The surface we are looking at belongs to a bacterial DUF1844 domain-containing protein. It is mostly helical, with leucines and a methionine lying among small polar side chains and a few charged ones, and it takes in proline-bearing loops as well. A 70-residue minibinder covered it using its first two helices. Nothing here was measured in a lab: the structures were predicted, and each effect was judged from the computed interface.

The target's sequence: MSESSTNKDCATKAQDTDKAAEKNSCQLPEITFSTFILSLASSTLVQLGEVPNPVSGVIEPNPELAKHAIDTLAMLEEKTRKGLDENEKQMLHSLLYELKMKYVCLCDKLNNA

The starting binder: PSMARDIVNYHRSLLKGAPHESVGFLSNQIGVLDYWIERFKDTPEAAEMKELRRQFRAARKARERADAAQ

A model of the two together, with the target as the first chain:
Amino acid sequence: MSESSTNKDCATKAQDTDKAAEKNSCQLPEITFSTFILSLASSTLVQLGEVPNPVSGVIEPNPELAKHAIDTLAMLEEKTRKGLDENEKQMLHSLLYELKMKYVCLCDKLNNA
Amino acid sequence: PSMARDIVNYHRSLLKGAPHESVGFLSNQIGVLDYWIERFKDTPEAAEMKELRRQFRAARKARERADAAQ
Repeated sequence: MSESSTNKDCATKAQDTDKAAEKNSCQLPEITFSTFILSLASSTLVQLGEVPNPVSGVIEPNPELAKHAIDTLAMLEEKTRKGLDENEKQMLHSLLYELKMKYVCLCDKLNNA
Repeated sequence: PSMARDIVNYHRSLLKGAPHESVGFLSNQIGVLDYWIERFKDTPEAAEMKELRRQFRAARKARERADAAQ
């Protein structure tokens, strides 16, 4: 009986067990606007040379890709203007300001080198 | 909720999946936390970020050992 779990909709007993197991071992992060934006910010920091690339493991600044990522976040701010709560608006606005400042600093370093 | 609180919550949620992540992903998370710890060093959330960074470092070490054993 236990080997016939083929229909993918999970028996009620399996769901109860899976729920407990998921809570402790297989829990995925909740997707919210803030977590999505923070994931994009992390990718932008890679392109700004502030954090290591997750594939190569090393610092690899790319100002062209950093600008593209910042422009993507700015586009998202514009498109979501009516849908964000106050905290989401403030978080995205503050984040964009900081990333744009880091972009200016990166470009200044390249000009001075 | 502040940006520093959102950052803590986000990385805490990612930590739950850390045993299944690559060394590269875990190194990226450590680097991202390094960045935020310095940025928010004058906040209570920085201590929470440092603890999360310690746990990501432990997960990376475990992954490195598992990869080397293959």

We will compare each mutant with the reference, meaning the best design up to that point.

## Mutant 1: D6Q

Our model suggested that D6Q enhanced recognition of the target. In the binder's first helix, the aspartate had only grazed the target's S34, L38 and M91. Glutamine hydrogen-bonded to S34 and rested against M91, although elsewhere the binder's N28 lost its hydrogen bond to the backbone of target P52. A neutral side chain probably suited this partly oily spot better than a charge did. This mutant became the reference.

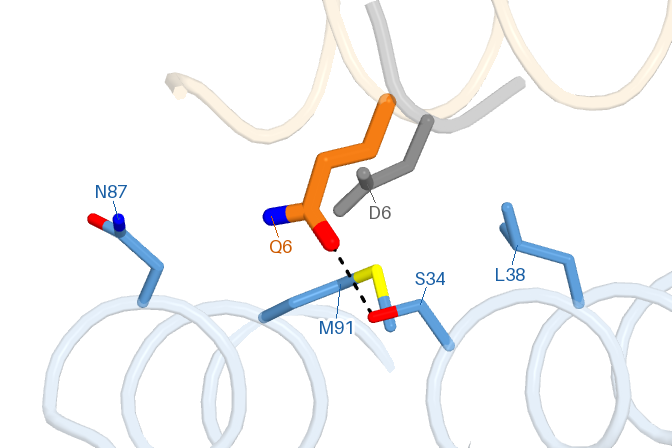
D6Q beside target S34, L38, N87 and M91, with the old side chain in gray, the new one in orange and target residues in blue. Throughout, dashed lines are the polar contacts of just the one model drawn; the discussion ignores those that don't recur across predictions.

## Mutant 2: V32F

Computed against the reference, V32F was strongly negative for binding. The valine, in the second helix, sat against the target's S42 and V51. Phenylalanine kept both and reached V46 too, but the binder's R39 no longer packed against target E98, and its P1 left target N87. The ring may have been too bulky to fit without disturbing other parts of the interface. Valine stayed.

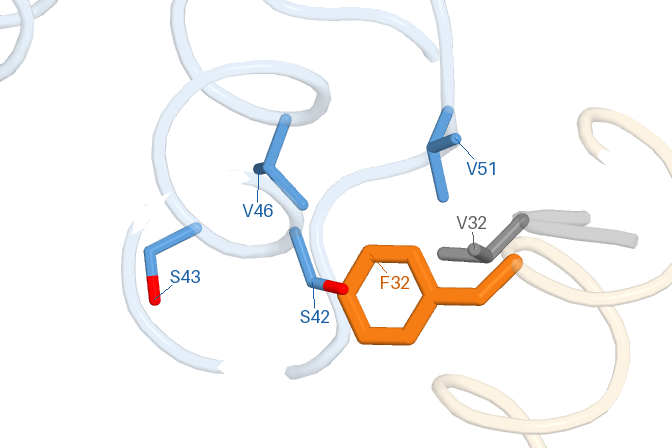
V32F with target S42, S43, V46 and V51.

## Mutant 3: R39E

The R39E substitution sharply reduced predicted affinity for the target. Farther along the second helix, the arginine had lain against the target's E98 and formed a salt bridge with it. Glutamate put a negative charge beside that same carboxylate. Trading attraction for repulsion is the likely explanation, and the reference kept its arginine.

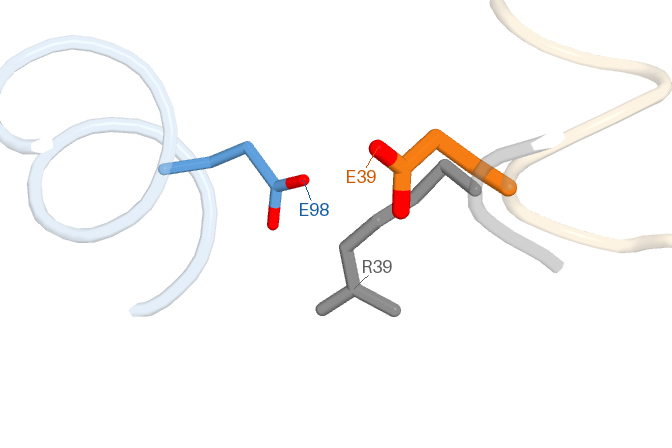
R39E next to target E98.

## Mutant 4: Y10W

Modeling suggested that, with Y10W, the binder lost affinity for the target. From the first helix, tyrosine had covered the target's T35, L38 and S39. Tryptophan held on to T35 and touched P29 in a target loop, but gave up L38 and S39. The larger ring system seemingly matched the helical surface less well, and the edit was dropped.

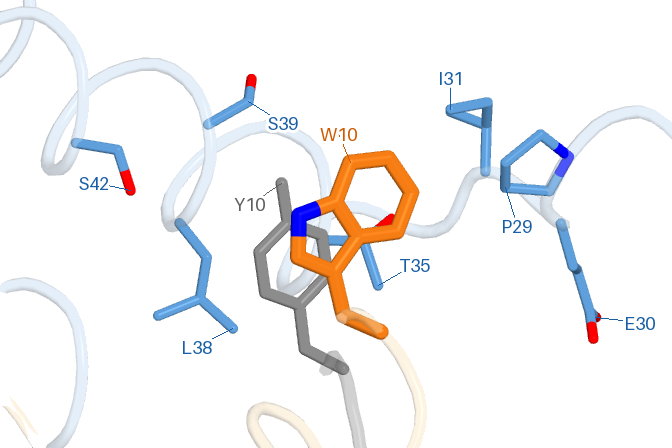
Y10W among target residues including P29, T35, L38 and S39.

## Mutant 5: Q6T

According to our model, Q6T made little difference to recognition of the target. Threonine still leaned on the target's M91 but lacked glutamine's hydrogen bond to S34. So that bond looked dispensable, and the earlier gain may have come from removing the aspartate or from better contact with M91. The reference kept glutamine.

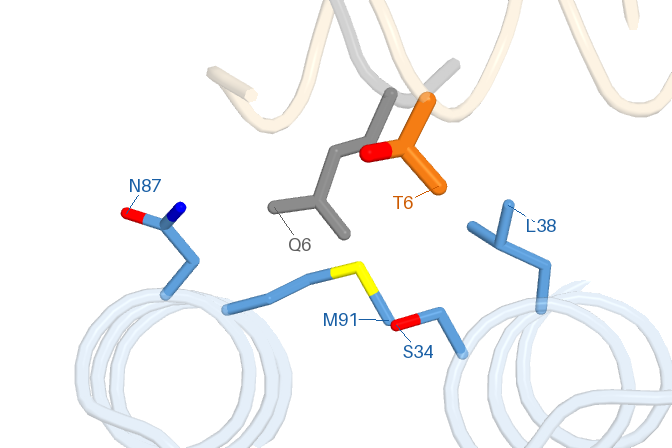
Q6T with target S34, L38, N87 and M91.

## Mutant 6: Y10F

Set against the reference, Y10F came out flat for computed binding. Phenylalanine is tyrosine without the hydroxyl, and it covered the same target residues, T35, L38 and S39. Taken with the tryptophan result, this suggested that the size and shape of the ring mattered more than its polar tip. Tyrosine remained.

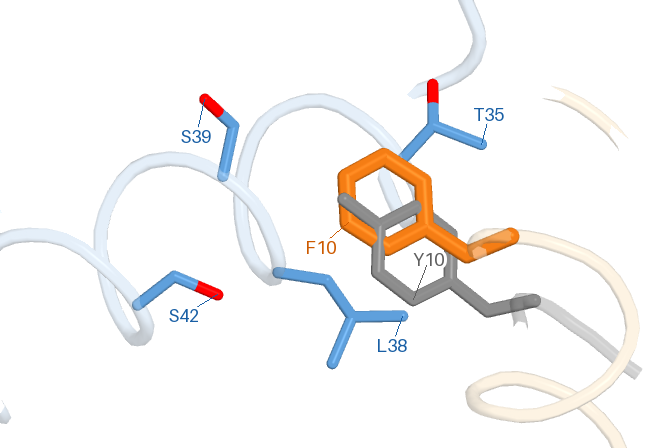
Y10F beside target T35, L38, S39 and S42.

## Mutant 7: Y35T

The Y35T substitution was predicted to reduce affinity. This tyrosine in the second helix had touched the target's L45, E50 and K102 and hydrogen-bonded to E98. Threonine kept only L45. Nearby, the binder's V32 and W36 lost contact with target S42 and L45, respectively. New hydrogen bonds to the target's backbone at P52 and P54 apparently could not make up for the shorter reach, and the edit was set aside.

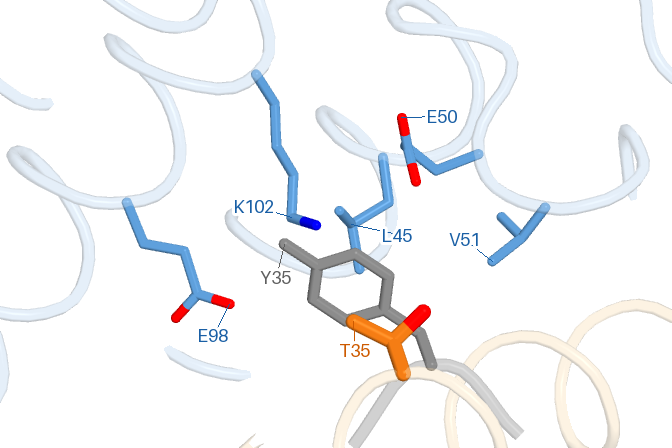
Y35T with target L45, E50, V51, E98 and K102.

## Mutant 8: Y35F

Upon Y35F, the modeled binder lost affinity for the target. Phenylalanine lay against the target's L45 and E98, but it could not hydrogen-bond to E98 and no longer met E50 or K102. The binder also shifted on the surface, gaining some contacts and shedding others. Here the hydroxyl seemed to matter, perhaps by holding the ring in place among charged neighbors. The reference was unchanged.

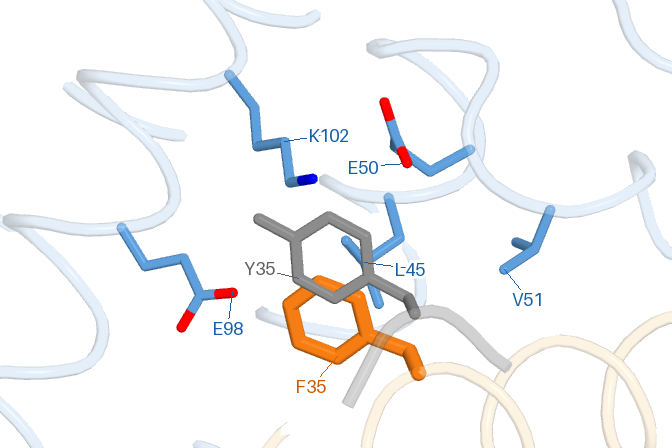
Y35F with target L45, E50, V51, E98 and K102.

## Mutant 9: I7V

Our model suggested that I7V left recognition of the target about where it was. Both side chains reached from the first helix to the target's L38. Valine is one carbon smaller, and that carbon appeared unnecessary for this hydrophobic contact. With no clear gain, isoleucine stayed.

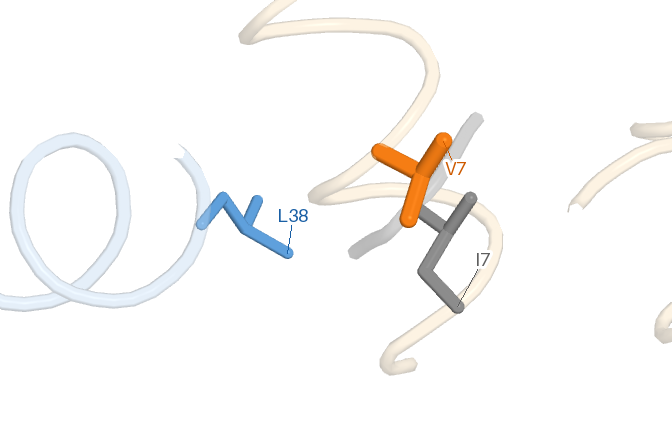
I7V next to target L38.

## Mutant 10: I7Y

In the computed comparison with the reference, I7Y was heavily negative for binding. Tyrosine touched the target's L38 just as isoleucine had, and the binder's M3 and W36 even picked up contacts with target S94 and E98. The contacts therefore do not explain the loss. Possibly a large ring with a polar end was hard to accommodate where smaller aliphatic side chains fitted. The edit was not kept.

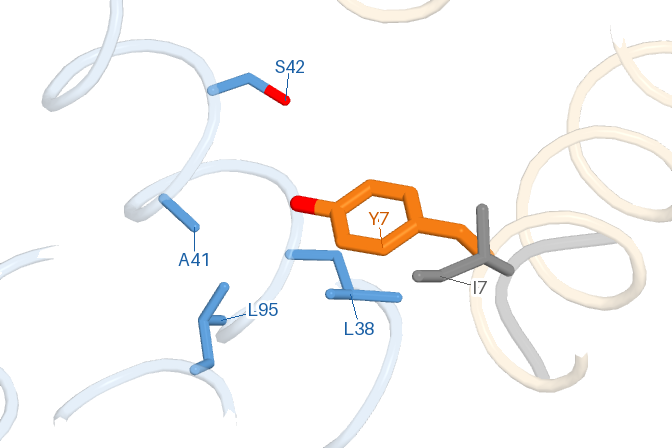
I7Y among target L38, A41, S42 and L95.

## Mutant 11: G24P

The G24P substitution enhanced predicted affinity for the target. Early in the second helix, glycine had scarcely reached the target's loop residue P54. Proline settled against it, and the binder's L14 gained a contact with target P29. The ring supplied a nonpolar surface that glycine lacks, and it may also have steadied the backbone. The new reference carried D6Q/G24P.

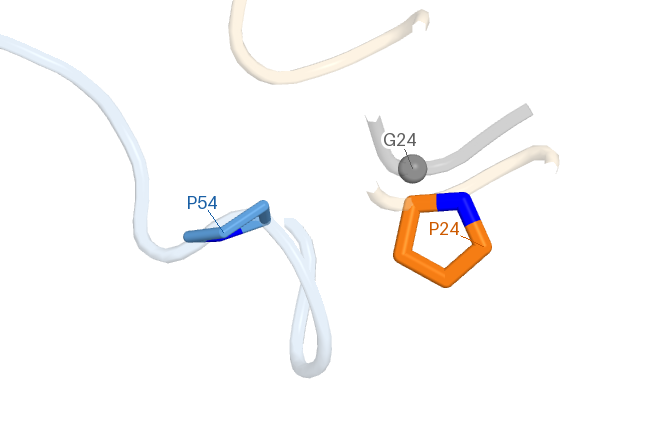
G24P beside target P54.

## Mutant 12: N28L

Modeling indicated that the binder gained affinity with N28L. One helical turn beyond the new proline, asparagine and leucine both contacted the target's P54. With leucine, however, the binder's P24 also reached target V55, and its S27 met P54. A hydrophobic side chain plausibly suited this proline and valine loop better than an amide did. The reference now carried D6Q/G24P/N28L.

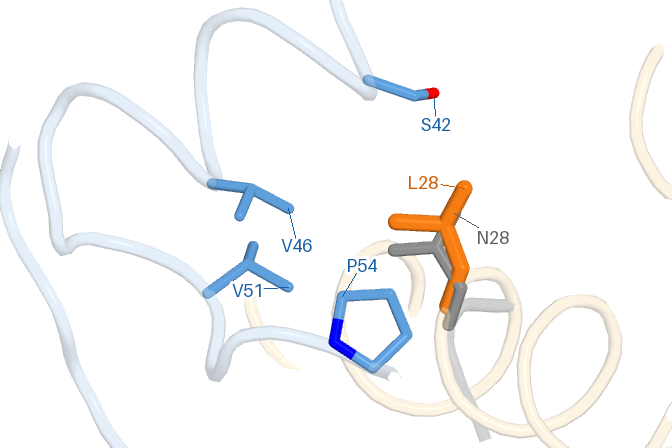
N28L with target S42, V46, V51 and P54.

## Mutant 13: V32W

Our model suggested that V32W severely hindered recognition of the target. Tryptophan kept valine's contact with the target's S42 but exchanged V51 for L38, while the binder's Y10 lost touch with target S39. Both aromatic replacements had now fared badly, which pointed to a space with room for only a compact side chain. Valine was retained.

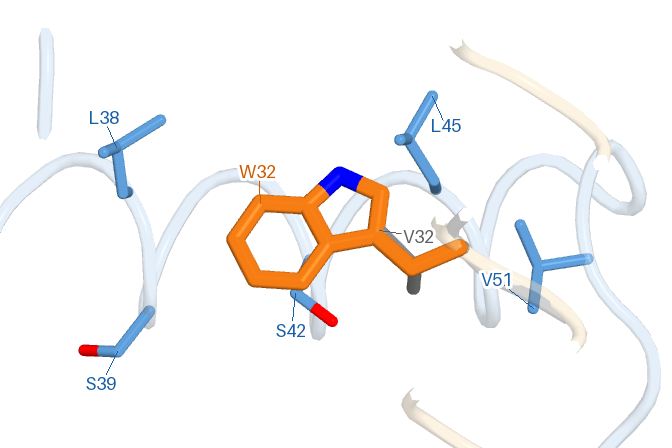
V32W among target L38, S39, S42, L45 and V51.

## Mutant 14: Q6F

Computed against the reference, Q6F was essentially flat for binding. Phenylalanine lost the hydrogen bond to the target's S34 and instead lay across S34, N87 and M91. The binder's M3, meanwhile, traded target M91 for S94. Since glutamine, threonine and phenylalanine all served about equally, what counted was probably an uncharged side chain able to reach M91. Glutamine stayed in the reference.

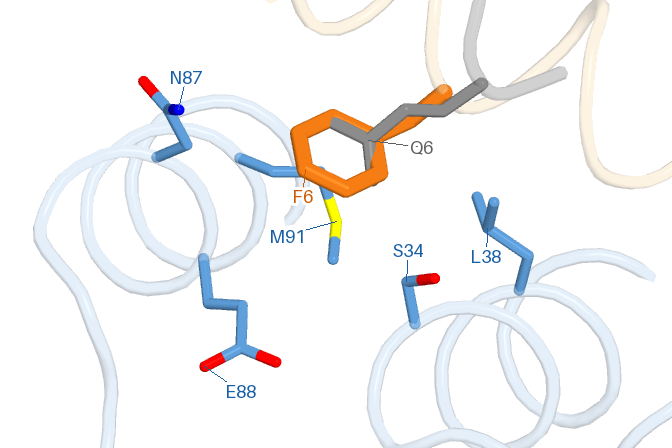
Q6F with target S34, L38, N87, E88 and M91.

## Mutant 15: W36L

The W36L substitution greatly reduced modeled affinity. From the second helix, tryptophan had spanned the target's L45 and L95. Leucine reached neither, touching target L38 instead, and the binder moved to a different pose. Being hydrophobic was apparently not enough here: the breadth of the indole may have been what seated the binder. The reference kept tryptophan.

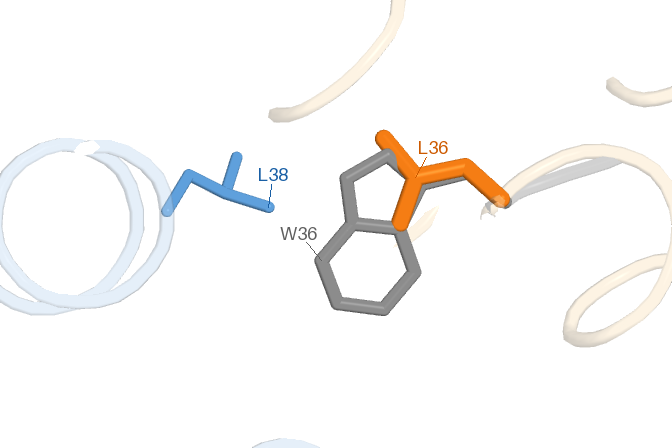
W36L near target L38, with the old binder laid onto the new pose.

## Mutant 16: E38K

Modeling suggested that, after E38K, the binder retained its affinity. Neither glutamate nor lysine at this second-helix position made any lasting contact with the target. That is probably why reversing a charge was tolerated here, when it had been so costly next door at the binder's R39. The edit was not carried forward.

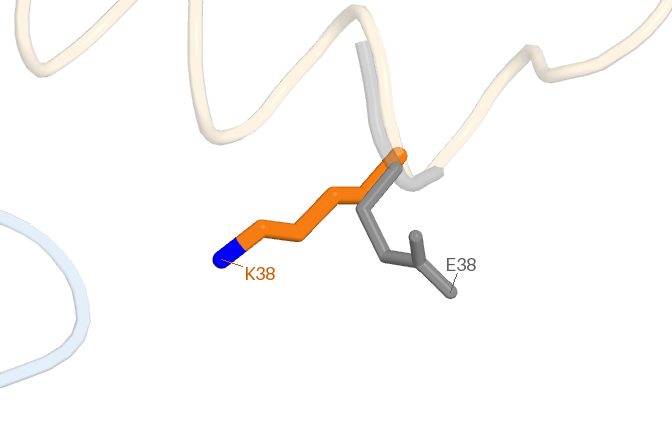
E38K on the binder, with no target residue close enough to be drawn.

## Mutant 17: S27A

In our model, S27A had no appreciable effect on recognition of the target. Serine and alanine each rested against the target's P54 from the second helix, so the hydroxyl seemed to contribute little. The reference kept serine.

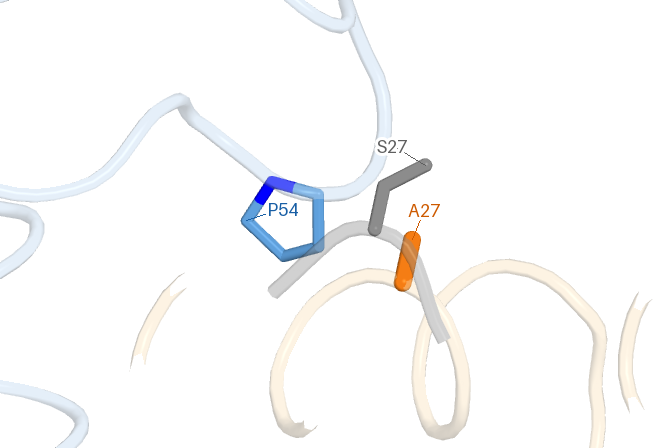
S27A beside target P54.

## The overall best design

The best of the series was mutant 12, carrying D6Q/G24P/N28L. It ranked far above the starting binder in predicted binding, and its interface was modeled with confidence.

Its sequence: PSMARQIVNYHRSLLKGAPHESVPFLSLQIGVLDYWIERFKDTPEAAEMKELRRQFRAARKARERADAAQ

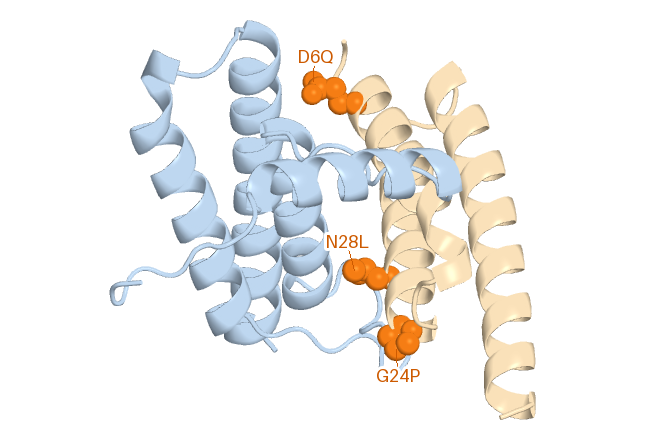
The whole final complex, with the target in pale blue, the binder in pale orange and the side chains that differ from the start as orange spheres.

So what does this target want from a binder? Along the binder's first helix, the predictions favored an uncharged residue at position 6 against target M91, a modest aliphatic one at 7 against L38, and tyrosine or phenylalanine at 10 over T35, L38 and S39. Early in the second helix, they favored proline at 24 and leucine at 28, offering nonpolar surface to the target's loop around P54, with either serine or alanine at 27.

The rest of that helix appeared to carry much of the interface. The predictions preferred a compact valine at 32 against target S42 and V51, tyrosine at 35 with its hydroxyl on target E98, tryptophan at 36 across target L45 and L95, and arginine at 39 pairing with E98. Binder position 38 accepted either charge.

They argued against an acidic residue at binder positions 6 and 39, aromatic bulk at 7 and 32, tryptophan at 10, and trimming the side chains at 35 and 36.